Designing a minibinder for a GntR family regulator

A surface that mixes positive charges, negative charges and exposed rings asks a binder to pair opposite charges and cover nonpolar patches without cutting polar groups off from water. The target here is such a surface, on a DNA-binding GntR family transcriptional regulator from Micromonosporaceae.

Target sequence: MPIPHTAREIEADLTRRIAAGEFRPGARLPTYDALAEEYGSARRTVARAVDALKARGLVVGVPGSGTYVAE

Starting minibinder, 90 residues: SSKLYEELKGLPKEALLEILRIYEEYDESEDDSDEAMFEAGFKIIDILKKSGNKFLVSYTLNQLKAVLNGDSNGFWGFRDVVKAVLKEMQ

Modelled complex:
Amino acid sequence: MPIPHTAREIEADLTRRIAAGEFRPGARLPTYDALAEEYGSARRTVARAVDALKARGLVVGVPGSGTYVAE
Amino acid sequence: SSKLYEELKGLPKEALLEILRIYEEYDESEDDSDEAMFEAGFKIIDILKKSGNKFLVSYTLNQLKAVLNGDSNGFWGFRDVVKAVLKEMQ
């Protein structure tokens, strides 16, 4: 992936992937590191995208465990 | 409540705010290296050591160890709990 995705693009793509059922309710998302590699972006950019998903109620963070698709 | 949440509630509000400023500075740095995460993490540990809270120091060290293994989720998860504690203090 030669061009890094923006936080807005990552948020939109993860929204689409969740809606398409790639990640079921209650499923754990890949780590921020794995998502950063996938999108060619910095980990802080992924964190911004996931923050937006949390604000929309699509995912929840579980400290010490990970980020999960909301039920 | 989680143990992390309860232990963080024991810190002064000013310490929690200082921790958040460290995350903000890291975010603004545009440096995605592990070294930059460790620098932020050790600044946070310095704050936690002043509180004398061995659980929080150990927790944060474990987060940095996980970064070496390709899992920075705990680094961001710690920030989230700090934000949640501050919101309750309002």
């Amino acid at each position: 992936m030669p061009i890094p995705h923006t936080a807005r693009e990552i948020e939109a793509d993860l929204t689409r992937r969740i809606a398409a059922g790639e990640f079921r309710p209650g499923a754990r998302l890949p780590t921020y590191d794995a998502l950063a590699e996938e999108y060619g972006s910095a980990r802080r950019t992924v964190a911004r995208a996931v923050d937006a998903l949390k604000a929309r109620g699509l995912v929840v963070g579980v400290p010490g465990s990970g980020t999960y698709v909301a039920e | 409540s989680s143990k992390l949440y309860e232990e963080l509630k024991g810190l002064p509000k000013e310490a929690l705010l200082e921790i958040l400023r460290i995350y903000e500075e890291y975010d603004e740095s545009e440096d995605d290296s592990d070294e930059a995460m460790f620098e932020a993490g050790f600044k946070i540990i310095d704050i936690l050591k002043k509180s004398g809270n061995k659980f929080l120091v150990s927790y944060t060290l474990n987060q940095l160890k996980a970064v070496l293994n390709g899992d920075s989720n705990g680094f961001w998860g710690f920030r989230d709990v700090v934000k949640a504690v501050l919101k309750e203090m309002q």

Binding has not been measured; all structures and effects come from a model that predicts structure. Each round mutates the running best, initially the starting design. Residues belong to the binder unless marked as the target's.

Problem 1. What does E30K/F55Y do?

Solution. Computed binding goes up, and both mutations are kept. Loop residue 30 retains its backbone hydrogen bond to target R44, and as lysine it also lies against that arginine, while D27 loses its own backbone bond there. Position 55, in helix 4, makes no lasting contact either way. The two contributions cannot be separated.

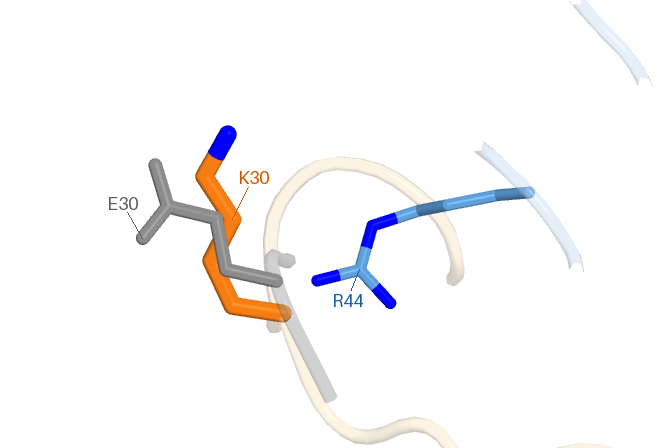
E30K beside target R44, with the old side chain gray, the new one orange and target residues blue. The close-ups each come from a single predicted structure, whose polar contacts are dashed; only those that persist from model to model count as bonds in the text.

Problem 2. How does D34E/Y59F fare?

Solution. The predicted effect is strongly negative. In the running best, D34 in helix 3 forms a salt bridge with target R43, and Y59 in helix 4 hydrogen-bonds to the backbone of target G64. The mutations lengthen the acid and remove the hydroxyl, but the binder cannot be placed reliably, so its new contacts are unknown.

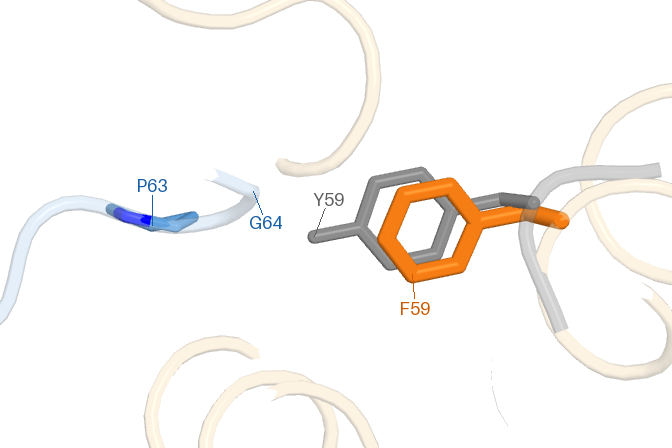
Y59F beside target P63 and G64.

Problem 3. What about Y59F/D71E?

Solution. Computed binding goes down sharply, again without a dependable pose. Loop residue D71, lengthened here, ordinarily pairs with target R28 and rests on target T31. Sharing Y59F with the previous round casts suspicion on phenylalanine, though neither round isolates it.

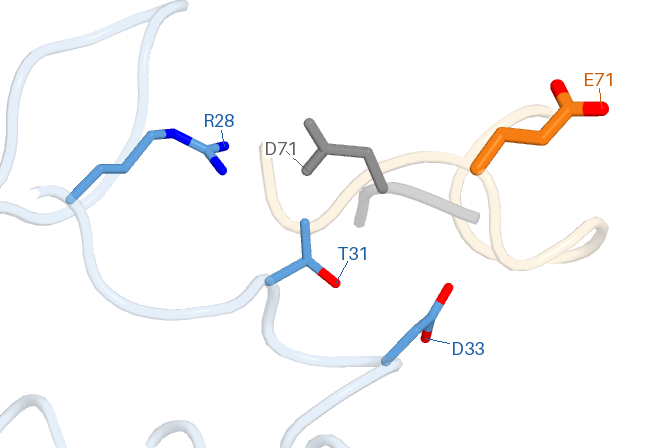
D71E among target R28, T31 and D33.

Problem 4. What follows from Y59W/G77D?

Solution. Predicted affinity rises, giving a new running best. W59 trades the hydrogen bond to target G64 for packing on target P63. D77 in helix 5 also reaches that proline, where glycine had no stable contact, and L4 joins them. Better coverage of the nonpolar proline ring plausibly explains the gain.

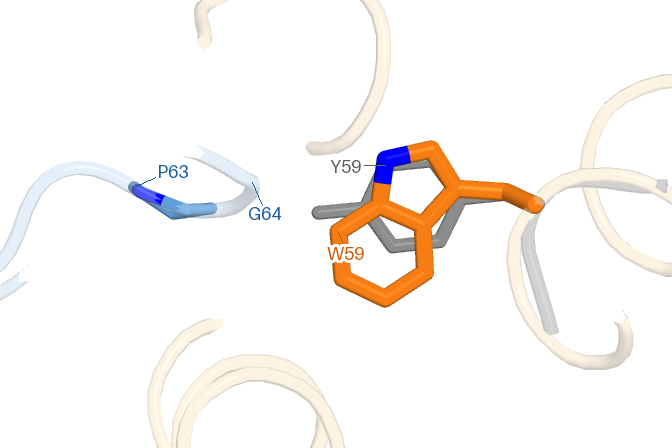
Y59W beside target P63 and G64.

Problem 5. How does R21E/W76Y compare?

Solution. The pair is predicted to be harmless but brings no gain, so it is not kept. Position 21 in helix 2 stays out of contact. In helix 5, Y76 preserves tryptophan's packing on target Y32, R44 and A47, adds target R43, and hydrogen-bonds to the backbone of target R44, which binder Y26 now engages too. Added contacts need not improve a prediction.

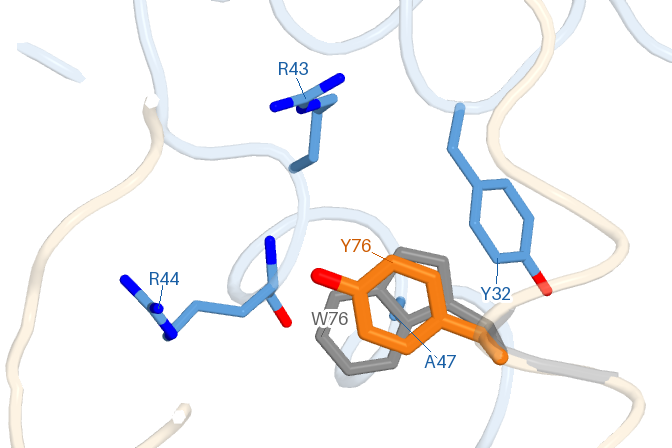
W76Y among target Y32, R43, R44 and A47.

Problem 6. What does K30E/D77F do?

Solution. It is heavily disfavored by the calculation. E30 only grazes target R44, where lysine packed. F77 still meets target P63 and adds target G61, but puts a bulky, uncharged ring in place of a small acid. Either change could be costly.

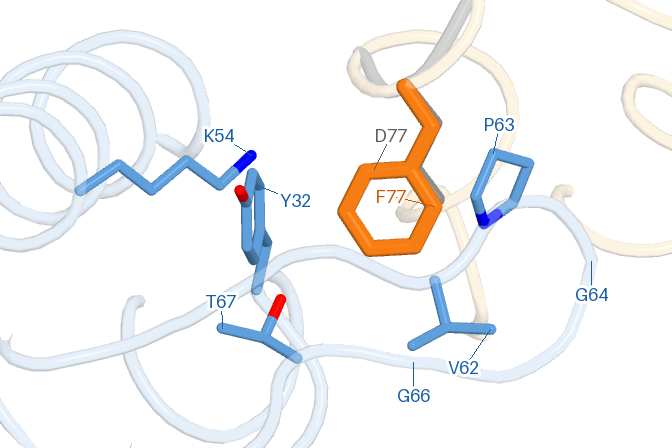
D77F with nearby target residues including Y32, K54 and P63.

Problem 7. What is the effect of S33L/D80S?

Solution. Predicted affinity falls. D80 in helix 5 forms a salt bridge with target K54 while lying near the like charge of target D51. Serine hydrogen-bonds to that acid but gives up the bridge. Loop residue 33 only brushes target R43 in either form.

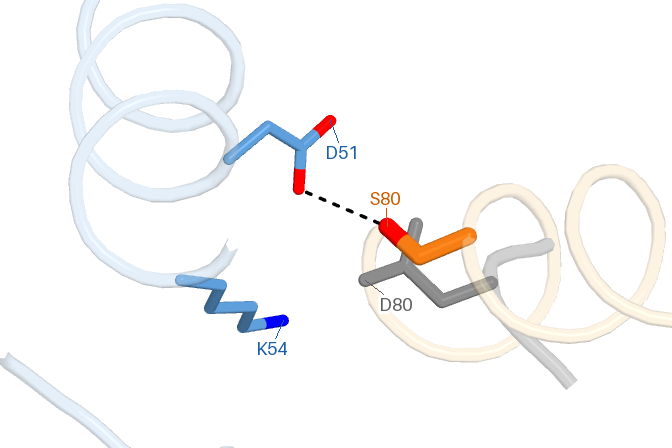
D80S beside target D51 and K54.

Problem 8. How does Q63N/D80E fare?

Solution. The predicted effect is negative. The longer E80 loses the bridge to target K54 yet remains near target D51, presumably keeping the repulsion without the attraction. Shortening residue 63 in helix 4 ends a faint contact with target G64. W59 now packs there, and L4 leaves target P63.

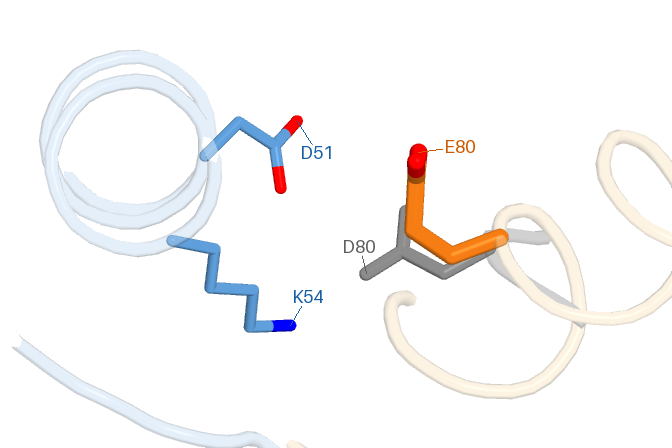
D80E beside target D51 and K54.

Problem 9. What happens with K30E/D80Y?

Solution. Computed binding is about level, and the running best stands. E30 again loosens contact with target R44, while Y80 lies against target D51 and K54, perhaps replacing the salt bridge with packing. Since K30E is tolerated here, D77F looks the likelier cause of the drop in round 6.

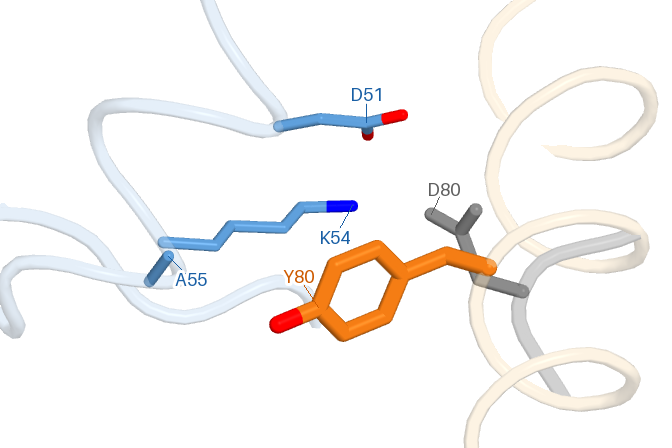
D80Y beside target D51, K54 and A55.

Problem 10. And S1Y/D80T?

Solution. Predicted affinity falls steeply. T80 hardly reaches target D51 and K54, supplying neither aspartate's bridge nor tyrosine's packing, which may explain the loss. At the start of the chain, Y1 also gives up serine's marginal contact with target P63.

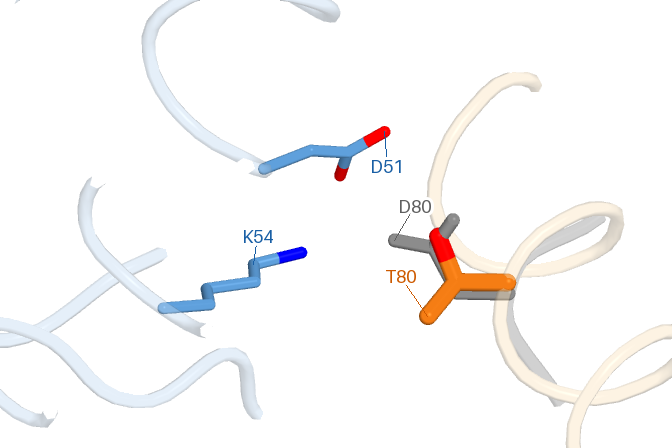
D80T beside target D51 and K54.

Problem 11. What does G70P/S72E do?

Solution. It is predicted to be very harmful, and no trustworthy pose emerges. S72 in helix 5 ordinarily hydrogen-bonds to target D33 through both backbone and side chain, so glutamate would probably set acid against acid. Proline may also distort the loop where G70 skims target T31 and D33.

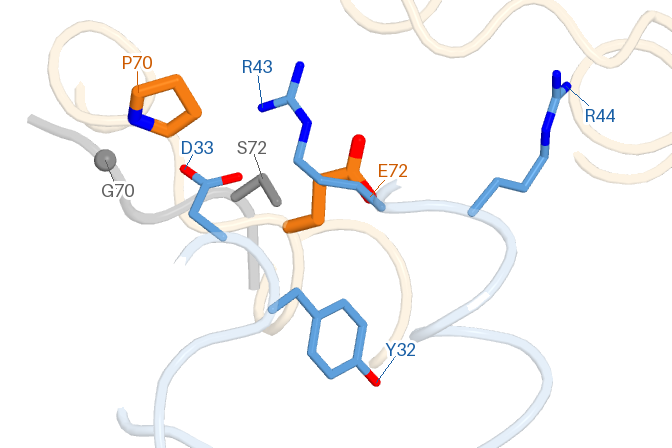
G70P/S72E near target Y32, D33, R43 and R44.

Problem 12. How does D77E/R79M compare?

Solution. Computed binding goes far down. E77 stays on target P63 and gains a hydrogen bond to target Y32 and a salt bridge with target K54. Nearby in helix 5, M79 loses arginine's bridge to target D51. That loss or the longer acid's fit may outweigh the new bonds.

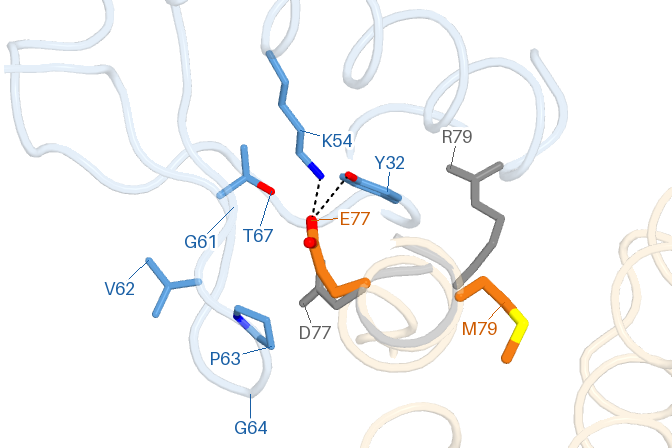
D77E/R79M with nearby target residues including Y32, K54 and P63.

Problem 13. What follows from N73D/D77N?

Solution. The swap is disfavored by the calculation. D73 in helix 5 retains asparagine's contacts with target T31 and Y32 and pairs with target R28, but brings negative charge near target D33. N77 loses its charge while hydrogen-bonding to target K54. The acid may be better placed at 77.

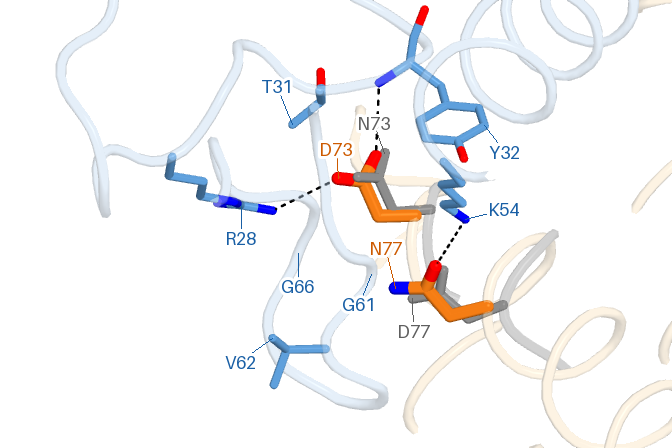
N73D/D77N with nearby target residues including R28, T31, Y32 and K54.

Problem 14. What is the effect of L4M/D77T?

Solution. The predicted effect is negative and large. Residue 4 in helix 1 and residue 77 both touch target P63 before and after. Threonine removes a charge and branches near the backbone, but the contacts do not explain the result.

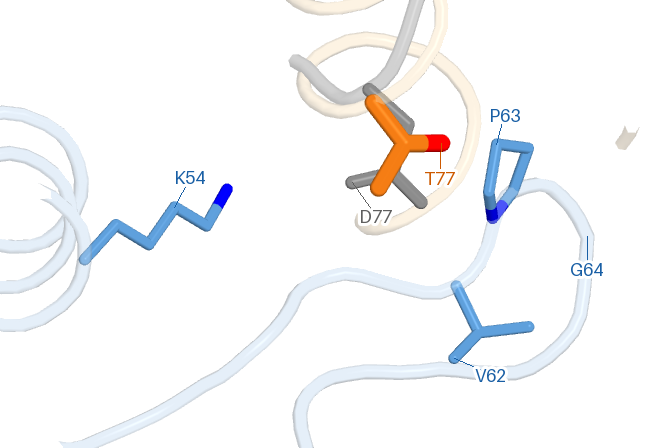
D77T beside target K54, V62, P63 and G64.

Problem 15. How does M37I/W76Y fare?

Solution. The pair is predicted to be helpful and joins the running best. Y76 again adds packing on target R43 and a bond to the backbone of target R44. Y26 engages target R44, and D77 bonds to target Y32. Meanwhile I37 in helix 3 largely gives up methionine's contact with target R43, and R79 loses its bridge. Because W76Y brings no gain alongside R21E, its partner seems to matter; isoleucine may leave the tyrosine more room.

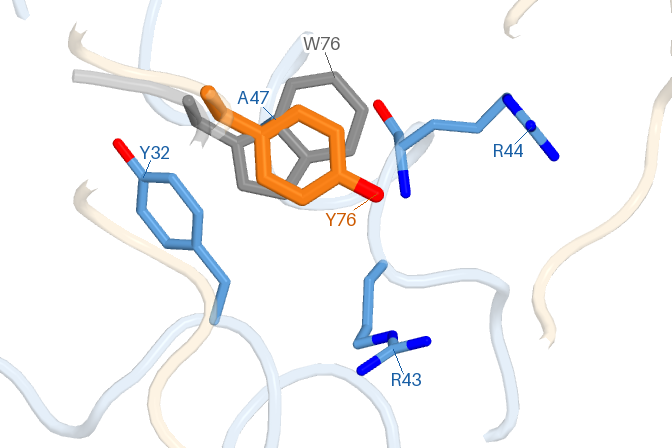
W76Y among target Y32, R43, R44 and A47.

Problem 16. What happens with N73H/V81A?

Solution. Predicted affinity falls a long way. H73 shifts its hydrogen bonding from the backbone of target Y32 to that of target S65 and G66. In helix 5, the smaller A81 loses valine's contact with target P63. Y76 and D77 also lose hydrogen bonds, suggesting that the helix sits less well.

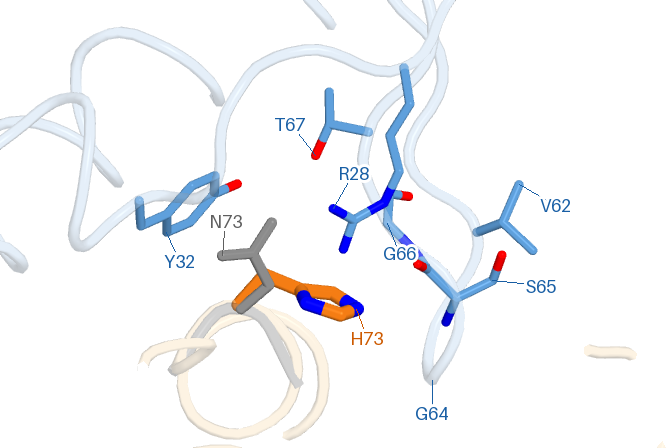
N73H with nearby target residues including Y32, S65 and G66.

Problem 17. What does Y26M/G70R do?

Solution. Computed binding goes down. R70 keeps glycine's backbone bond to target T31 and adds a salt bridge with target E37. However, M26 in helix 2 loses tyrosine's packing and backbone bond to target R44, and D31 and Y76 lose their bonds to it too. Releasing that arginine probably costs more than the bridge returns.

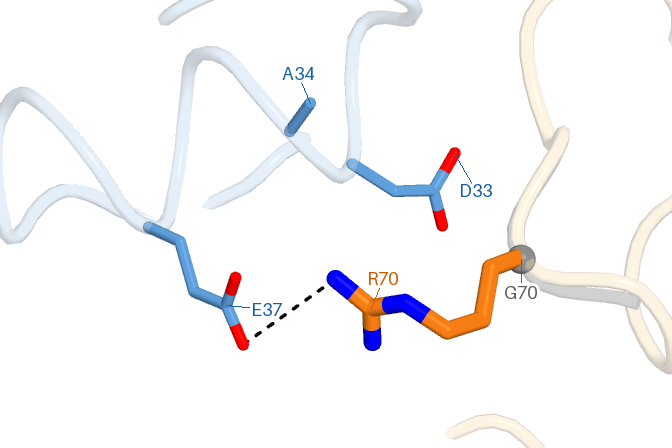
G70R beside target D33, A34 and E37.

Problem 18. What about G70R/D77V?

Solution. The calculation strongly disfavors it. R70 again pairs with target E37. Valine touches target P63 but cannot make the hydrogen bond to target Y32 or the salt bridge with target K54 that D77 now provides. Y76 also loses its hydrogen bond, and V81 its packing.

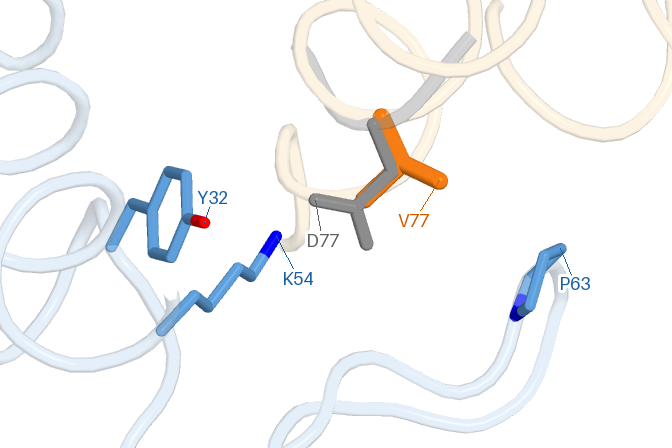
D77V among target Y32, K54 and P63.

Problem 19. How does L4Q/D77L compare?

Solution. It is predicted to be very harmful. L77 spreads over target G61, P63 and G66 but forfeits the polar bonds to target Y32 and K54, while the polar Q4 scarcely meets target P63. Extra nonpolar contact apparently cannot repay these losses.

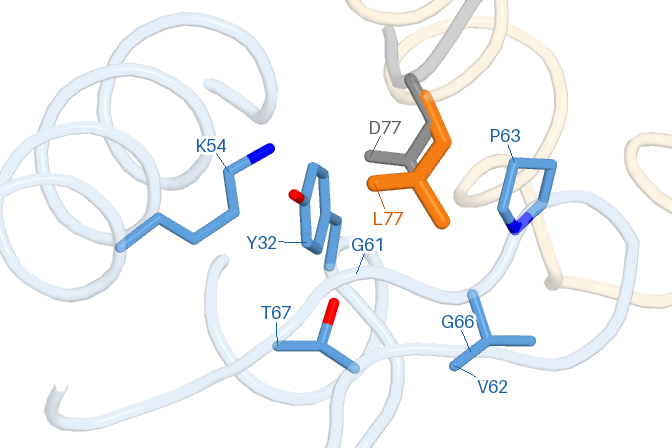
D77L with nearby target residues including Y32, K54, G61, P63 and G66.

The overall best is the design from round 15, carrying E30K/M37I/F55Y/Y59W/W76Y/G77D. The calculation favors it far above the start and models its interface with confidence.

Final sequence: SSKLYEELKGLPKEALLEILRIYEEYDESKDDSDEAIFEAGFKIIDILKKSGNKYLVSWTLNQLKAVLNGDSNGFYDFRDVVKAVLKEMQ

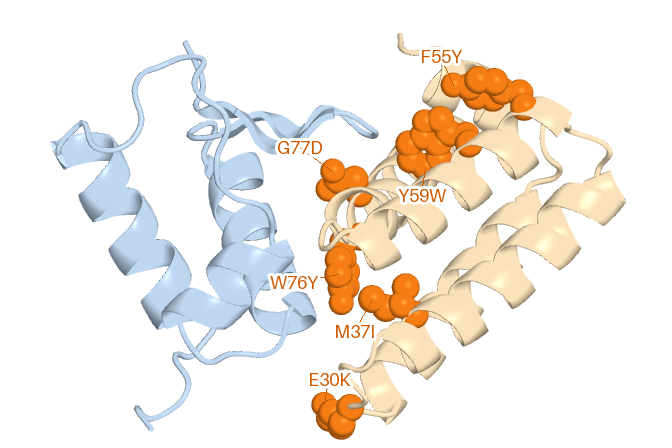
The final complex, with the target pale blue, the binder pale orange and side chains that differ from the start as orange spheres.

The predictions favor a binder that surrounds target P63 with nonpolar side chains, here L4, W59 and V81, and holds target R44 with Y26 and Y76, the latter accompanied by I37. They favor acids facing the target's arginines: D27 at target R44, D32 and D34 at target R43, and D71 at target R28. Helix 5 carries much of the modelled interface, with small neutral hydrogen-bonding residues at 72 and 73, an aromatic ring at 76, and aspartates at 77 and 80 reaching target K54, although tyrosine appears tolerable at 80.

Since the mutations come in pairs, what to avoid is inferred. The predictions disfavor every design that replaces D77, as well as those with phenylalanine at 59, with serine, threonine or glutamate at 80, or with an added acid near target D33.